# Mutating a minibinder against a BspA family protein

The target was a BspA family leucine-rich repeat surface protein from Bacillariophyta.

Target sequence: MWDASSVVNMGHMFDGAPSFNQDISAWDTSSVTDINQMFCRAKSFDQDISACDTSSVTGMNGMFHGASSFNKDVSAWNASSVVGMNSMFKYASSFNQDIWAWDTSSVRRMSGEAPSIPGQNLRLS

Starting binder: MRYRIRFRYKKNGRYYNRIIEKYVSSDSKPTKSELSNKALGKLIADGEIKPTLGYFIEIKSYEELDD

This is the structural model for those sequences.
């Protein structure tokens, strides 16, 4: 029997899914470590996922890269275990939330458009 | 690069015994984990299954498309 609470890798799951916009906020993410590029180019995704448990997540690289509709408040996420945030919000042109409270002390990879901070501009190439 | 993935899935220990074919994109040669995640995500995004956890994807084959 599969135990959904043991899911560890959700990377790329909705990468390139331009019409995906379904509510997944009830997912048990307590064991998830990898959400790299999970919503990369998920151009319609704009669901409130702030209740998801991110305490085990280490990879958020490109999570919302090109997620041009996403603009939900994720300031409550526990980012203390995150190691990589490269290009997390690059081309996330609607994202304008305050994430200054995130604990980024474990981050070692933050290139490209990192998490938006109030007053920080998105970079386009 | 585009890939055709042929796979089946199961939930609660029972396979849905139909081979399903989906088309996904990847910037580089995908890993098994990436293929499984994209197959599941594609099923959800296409509305073929509800967005719940507990699905297991069994990849049968995949191939890079030349278009």
């Amino acid at each position: 029997m599969w135990d959904a609470s043991s899911v560890v890798n959700m990377g790329h799951m909705f990468d390139g899914a331009p019409s995906f916009n379904q509510d997944i906020s009830a997912w048990d993410t307590s064991s998830v470590t990898d959400i790299n590029q999970m919503f990369c180019r998920a151009k319609s995704f704009d669901q409130d996922i702030s209740a998801c448990d991110t305490s085990s997540v280490t990879g958020m690289n490109g999570m919302f890269h090109g997620a041009s509709s996403f603009n939900k408040d994720v300031s409550a996420w526990n980012a203390s275990s995150v190691v990589g945030m490269n290009s997390m919000f690059k081309y996330a042109s609607s994202f304008n939330q305050d994430i200054w409270a995130w604990d980024t002390s474990s981050v070692r990879r933050m290139s490209g458009e990192a998490p938006s901070i109030p007053g920080q501009n998105l970079r386009l190439s | 690069m585009r890939y055709r993935i042929r796979f089946r899935y199961k939930k609660n220990g029972r396979y849905y015994n139909r081979i399903i074919e989906k088309y996904v994109s990847s910037d580089s040669k995908p890993t098994k984990s990436e293929l499984s995640n994209k197959a599941l995500g594609k099923l959800i995004a296409d509305g073929e299954i509800k967005p719940t956890l507990g699905y297991f994807i069994e990849i049968k084959s995949y191939e890079e498309l030349d278009d």

All structures and binding outcomes here were computed, not measured.

## 1. K38A

Lys38, on the binder's helix, lay against target His12 and formed a salt bridge with target Asp15. The K38A mutant was a weaker predicted hit than the starting design, which remained the template. It could not be placed reliably on the target, perhaps because alanine offered no polar group to engage this patch.

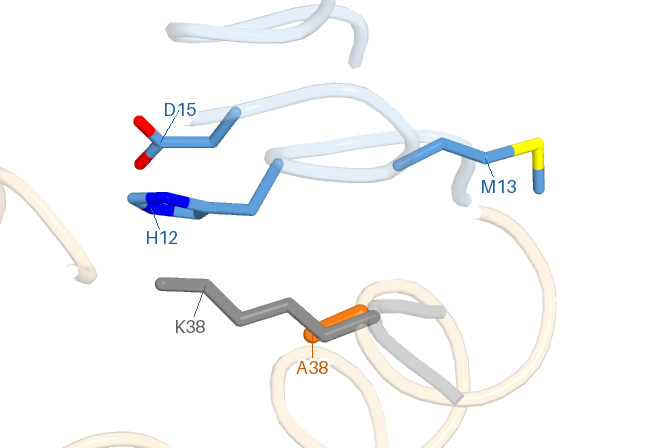
K38A beside target His12, Met13 and Asp15, with the old side chain gray, the new one orange and target residues blue. Dashes in these pictures mark polar contacts in a single prediction; the description keeps to bonds found in a majority of the models.

## 2. S25D+P30L+E34N

Binder Ser25 and Pro30 made no lasting contact, while Glu34 rested on target His12. As far as predicted binding went, the trio was beneficial, and it became the template.

The binder shifted, with Leu30 and Asn34 both against target His12 and Asp25 grazing target Asp15 and Arg41. Binder Lys38 gained a hydrogen bond to the target's Asp15 backbone, while binder Asn37 lost one to the target's Asn9 side chain. Covering more of the histidine ring may have helped, though no mutation was tested alone.

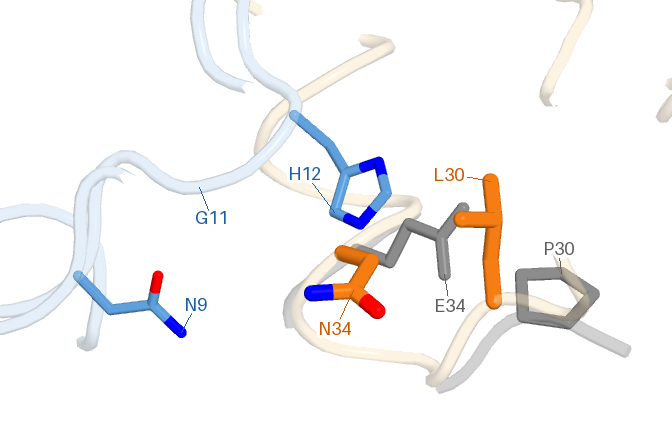
E34N and P30L near target Asn9, Gly11 and His12.

## 3. D27N+S28E+F56L

Binder Asp27 paired with target Arg41, Ser28 brushed target His12 and Gln37, and Phe56 leaned on target Ala4. The predicted result was parity with the template, which was kept.

Asn27 gave up the salt bridge, Glu28 hydrogen-bonded to target His12 and Gln37, and Leu56 still met target Ala4. Gains and losses may have cancelled.

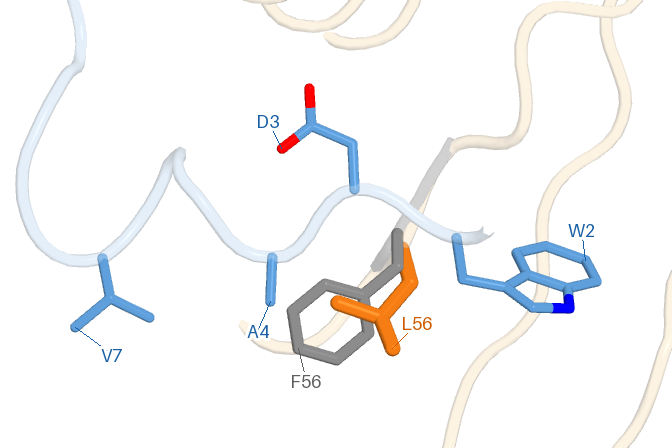
F56L beside target Trp2, Asp3, Ala4 and Val7.

## 4. I44Y+A45V+P51F

Binder Ile44 nestled against target Phe14, Phe20 and Trp27, and Ala45 against target Phe20. Binder Pro51 touched target Gln22 and hydrogen-bonded through its backbone to target Trp27. The bottom line was much poorer predicted binding, so the template stayed.

No dependable binding mode emerged. All three replacements added bulk, which probably crowded the aromatic patch.

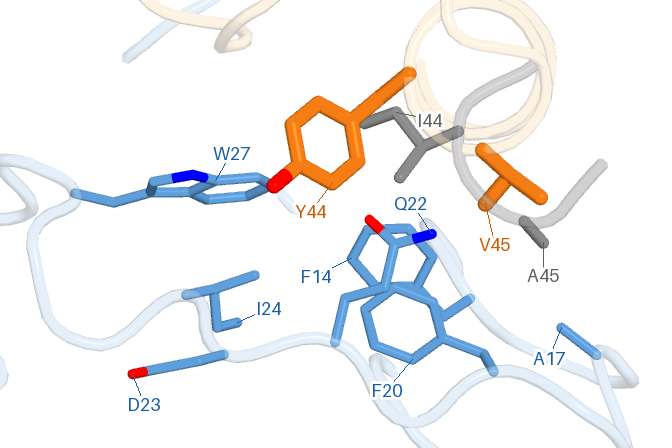
I44Y and A45V near target Phe14, Phe20, Gln22 and Trp27.

## 5. S26K+L53Y+I57V

Binder Ser26 skimmed target His12, Asp15 and Arg41, Leu53 sat against target Met10, Trp27 and Asp28, and Ile57 shared a backbone hydrogen bond with target Asp3. This mutant was a far weaker predicted hit than the template and was dropped.

Its placement was uncertain. Tyrosine may have fitted the leucine's site badly, or lysine may have been repelled by target Arg41.

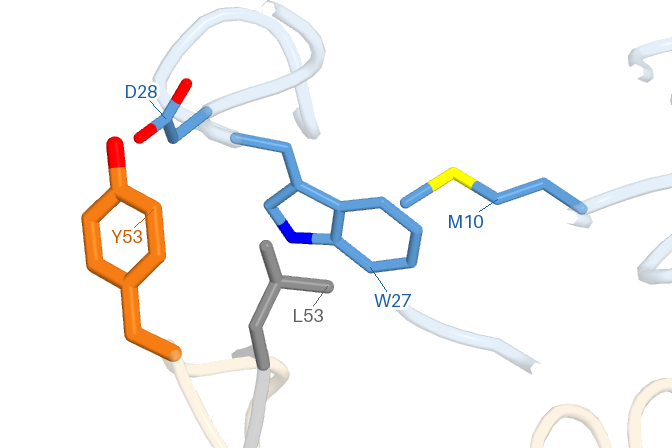
L53Y, overlaid on the template's pose, with target Met10, Trp27 and Asp28.

## 6. S33E+N37L+P51A

Binder Ser33 hydrogen-bonded to target Ser5, and Pro51 met target Gln22 and Trp27. Binder Asn37 bonded to the target backbone at Asn9 and Gly11 while touching target Met10 and Met13. For modelled binding, the combination was highly detrimental, and it was discarded.

No convincing complex formed. Leucine cannot reproduce asparagine's side-chain hydrogen bonds, a plausible cause, though losing the rigid proline could also have mattered.

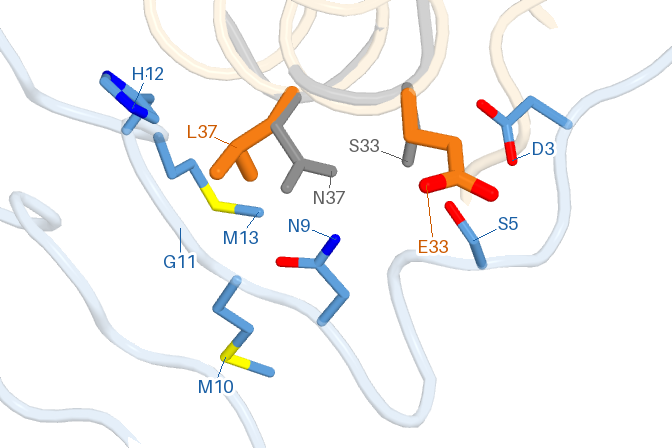
N37L and S33E, overlaid on the template's pose, with target Ser5, Asn9 and Gly11.

## 7. S26A+P30 site L30F+L53M

Binder Ser26 lightly touched target His12, Asp15 and Arg41, Leu30 covered target His12, and Leu53 met target Met10, Trp27 and Asp28. The prediction was a large loss relative to the template, which stayed.

The mutant found no reliable position. Both leucine replacements were still hydrophobic, so shape may have mattered, or else the missing serine hydroxyl.

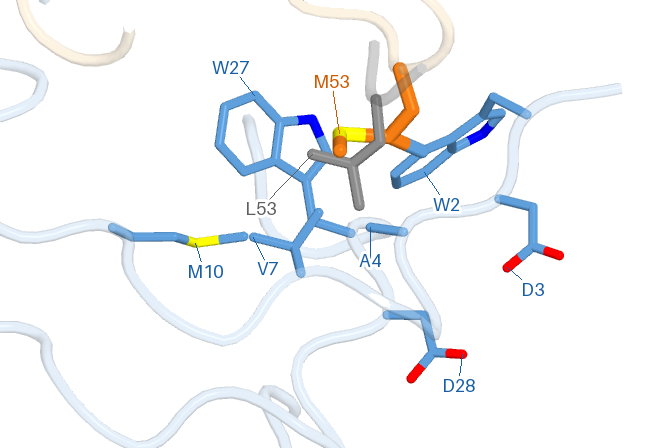
L53M among target Val7, Met10, Trp27 and Asp28.

## 8. K38N

Binder Lys38 lay on target His12 and held target Asp15 by a salt bridge and a hydrogen bond to its backbone. The verdict on K38N was improved predicted binding, making it the template.

Asn38 hydrogen-bonded to the target backbone at His12 and Asp15. Further hydrogen bonds linked binder Asp25, Ser26 and Asn37 to target Arg41, Asp15 and Asn9, respectively. A compact amide apparently suited this loop better than a long, charged side chain.

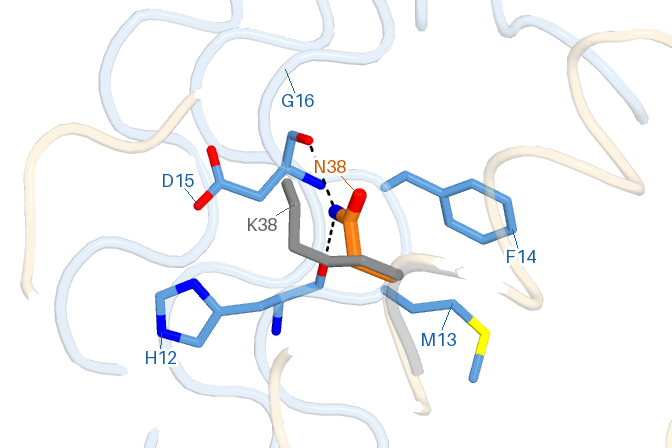
K38N beside the target loop from His12 to Gly16.

## 9. S33E+G54S+S61D

Binder Ser33 now hydrogen-bonded to target Asn9, while the binder's Gly54 and Ser61 had no consistent partners. The mutant was a comparable predicted hit to the template and was not adopted.

Glu33 kept the bond and added packing against target Asn9, Ser54 grazed target Trp2, and Asp61 stayed clear. These differences seemingly counted for little.

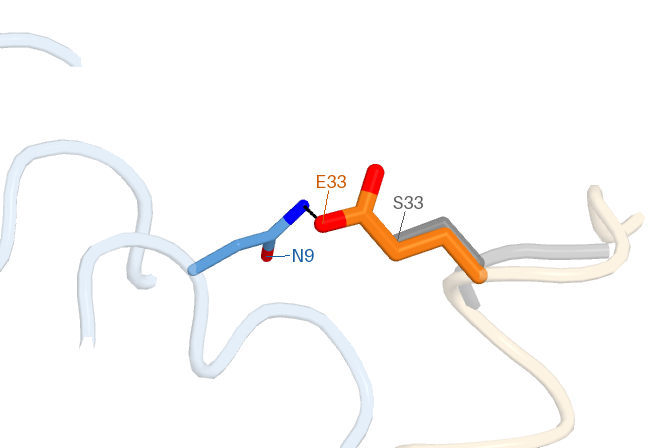
S33E next to target Asn9.

## 10. S26H+D27Y+L53W

Binder Ser26 bonded to target Asp15, Asp27 formed a salt bridge with target Arg41, and Leu53 rested on target Met10 and Trp27. As far as computed binding went, the set was severely detrimental, and the template stood.

No trustworthy arrangement was found. The rings may have been too bulky, or may have disrupted the polar contacts.

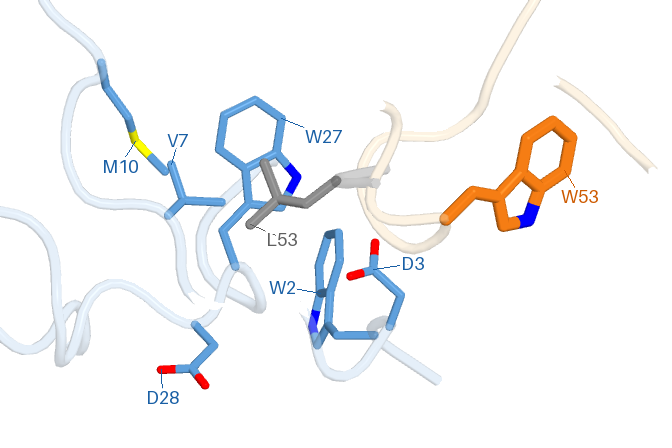
L53W, overlaid on the template's pose, with target Val7, Met10 and Trp27.

## 11. G54S

Gly54, in a binder loop, had no stable contact with the target. Predicted binding for G54S was on a par with the template, which was retained. Serine found no steady partner either, probably explaining the indifference.

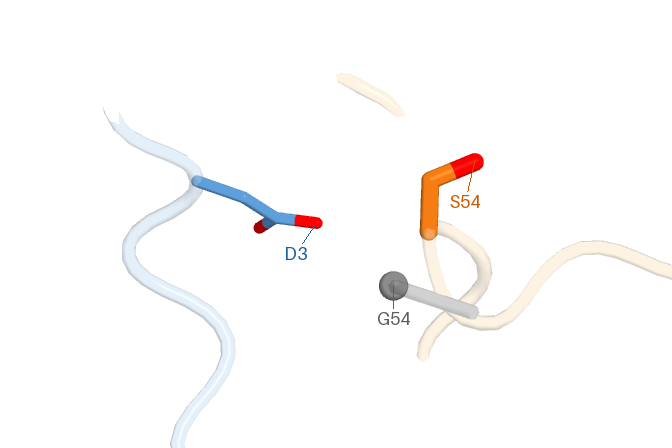
G54S with target Asp3.

## 12. Y15W+S33E+T52D+G54S

Binder Tyr15 and Gly54 made no regular contact, Ser33 bonded to target Asn9, and Thr52 brushed target Trp27. The upshot was improved predicted binding, and all four mutations entered the template.

Glu33 added packing against target Asn9, as did binder Pro51 against target Trp27. Asp52 remained a glancing contact, and Trp15 and Ser54 stayed unengaged. The earlier neutral mutants containing S33E and G54S hinted at Y15W or T52D, but the contacts did not settle the cause.

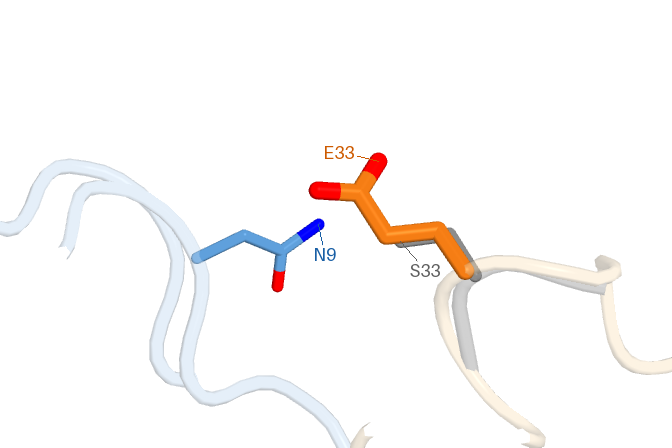
S33E alongside target Asn9.

## 13. S26L+E33I+N34T

Binder Ser26 and Glu33 hydrogen-bonded to target Asp15 and Asn9, respectively, and Asn34 lay against target His12. This was a much weaker predicted hit than the template and was set aside.

The new side chains touched the same partners, but those hydrogen bonds vanished. Placing hydrocarbon against polar groups probably cost more than a new salt bridge between binder Asp25 and target Arg41 repaid.

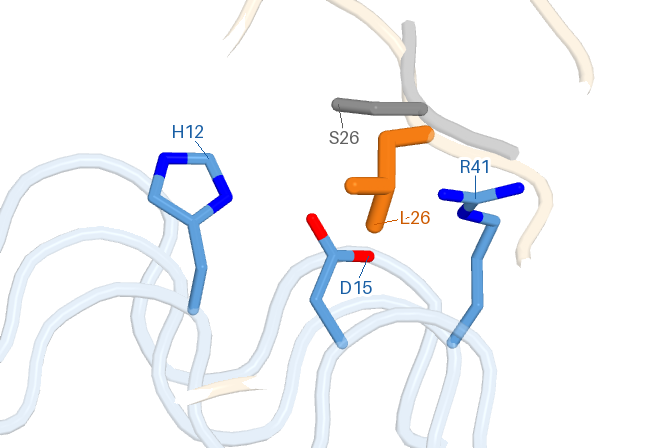
S26L near target His12, Asp15 and Arg41.

## 14. N17P+D27I+I49V

By now binder Asp27 only grazed target Arg41 and His65, while the binder's Asn17 and Ile49 had no persistent contacts. For predicted binding, these mutations were beneficial, and they were carried forward.

Ile27 settled against target Gln37, Cys40 and His65, although binder Leu40 lost touch with target Met13. Trading a barely used charge for packing was the likeliest explanation, but Pro17 and Val49, still off the interface, could have helped indirectly.

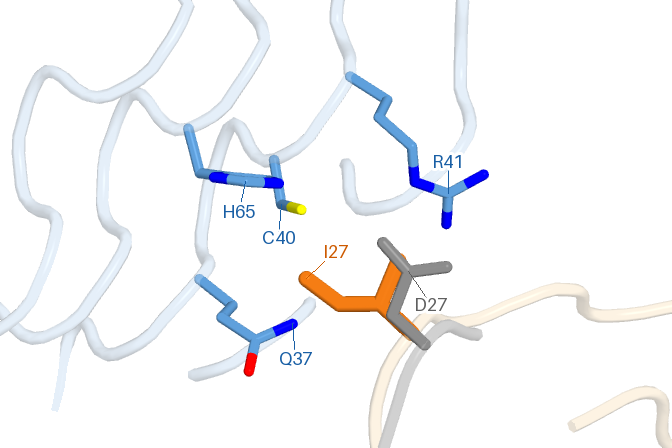
D27I among target Gln37, Cys40, Arg41 and His65.

## 15. E33S+N34E+N38K+P51N

Binder Glu33 bonded to target Asn9, Asn34 touched target His12, Asn38 gripped the target backbone at His12, Met13 and Asp15, and Pro51's backbone bonded to target Trp27. The computed result was a heavy loss relative to the template, which was kept.

Ser33 scarcely reached target Asn9, and binder Asp25, Ser26 and Ile27 all lost contacts. Lys38 regained its salt bridge to target Asp15, and Asn51 added bonds to target Gln22 and Asp23. However, binder Glu34 sat near target Asp34, and binder Lys38 near target Arg41, so repulsion between like charges may have contributed.

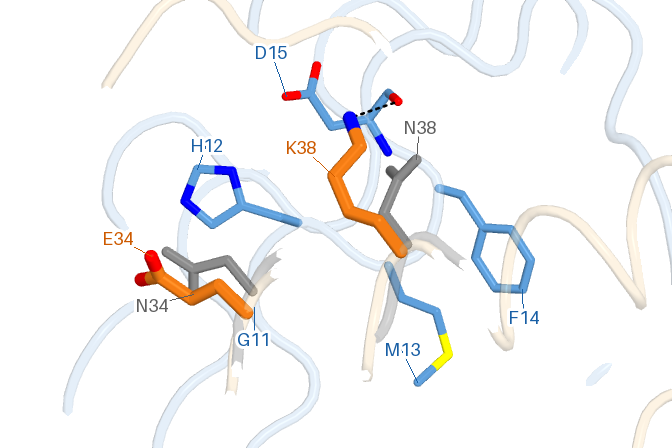
N38K and N34E beside the target loop from Gly11 to Asp15.

## 16. D25K+I27L+K42A+S54W

Binder Asp25 held target Arg41 by a salt bridge and a backbone hydrogen bond, and Ile27 met target Gln37, Cys40 and His65. Binder Lys42 skimmed target Asp15 and Gly16, while binder Ser54 was unengaged. The bottom line was far poorer predicted binding, leaving the template unchanged.

Lys25 lost the salt bridge, Leu27 lost target Gln37, and Ala42 made no lasting contact. The charge reversal was a likely contributor, and Trp54's new packing against target Val7, Met10 and Met13 did not rescue the mutant.

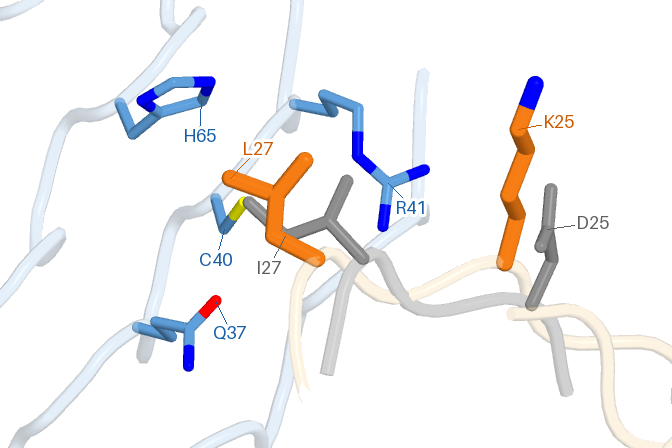
I27L and D25K near target Gln37, Cys40, Arg41 and His65.

## What this target wants

The best design was mutant 14, predicted to bind far better than the start, with a confidently modelled interface. It carried Y15W+N17P+S25D+D27I+P30L+S33E+E34N+K38N+I49V+T52D+G54S.

Final binder: MRYRIRFRYKKNGRWYPRIIEKYVDSISKLTKENLSNNALGKLIADGEVKPDLSYFIEIKSYEELDD

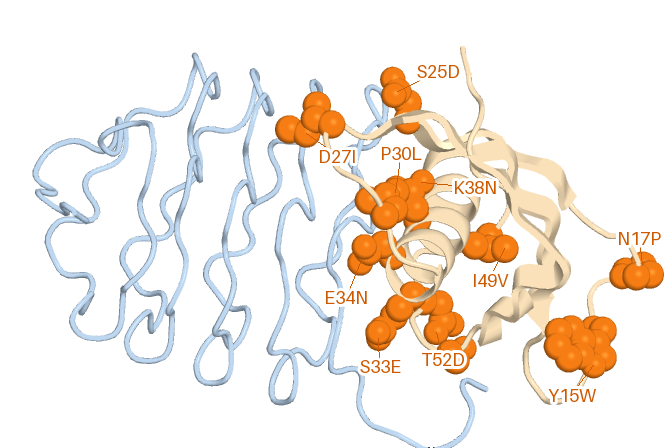
The final complex, with the target pale blue, the binder pale orange and side chains that differ from the start as orange spheres.

The predictions favor compact amides at binder positions 37 and 38, hydrogen-bonding to the target backbone between Asn9 and Asp15. K38N was the only gain traced to a single mutation, so the other preferences are inferences from combinations.

On the polar side, they favor binder Asp25 facing target Arg41, Ser26 bonding to target Asp15, and a hydrogen-bonding residue at binder position 33 for target Asn9. For packing, they favor binder Ile27 by target Cys40 and His65, Leu30 and Asn34 on target His12, Ile44 and a small Ala45 at the target's aromatic patch, and Pro51 and Leu53 by target Trp27.

They disfavor added bulk at that aromatic patch, hydrocarbons in place of hydrogen-bonding groups, and like charges facing across the interface. Every mutant that replaced binder Ser26, Pro51 or Leu53 had far poorer predicted binding, though each also carried other mutations.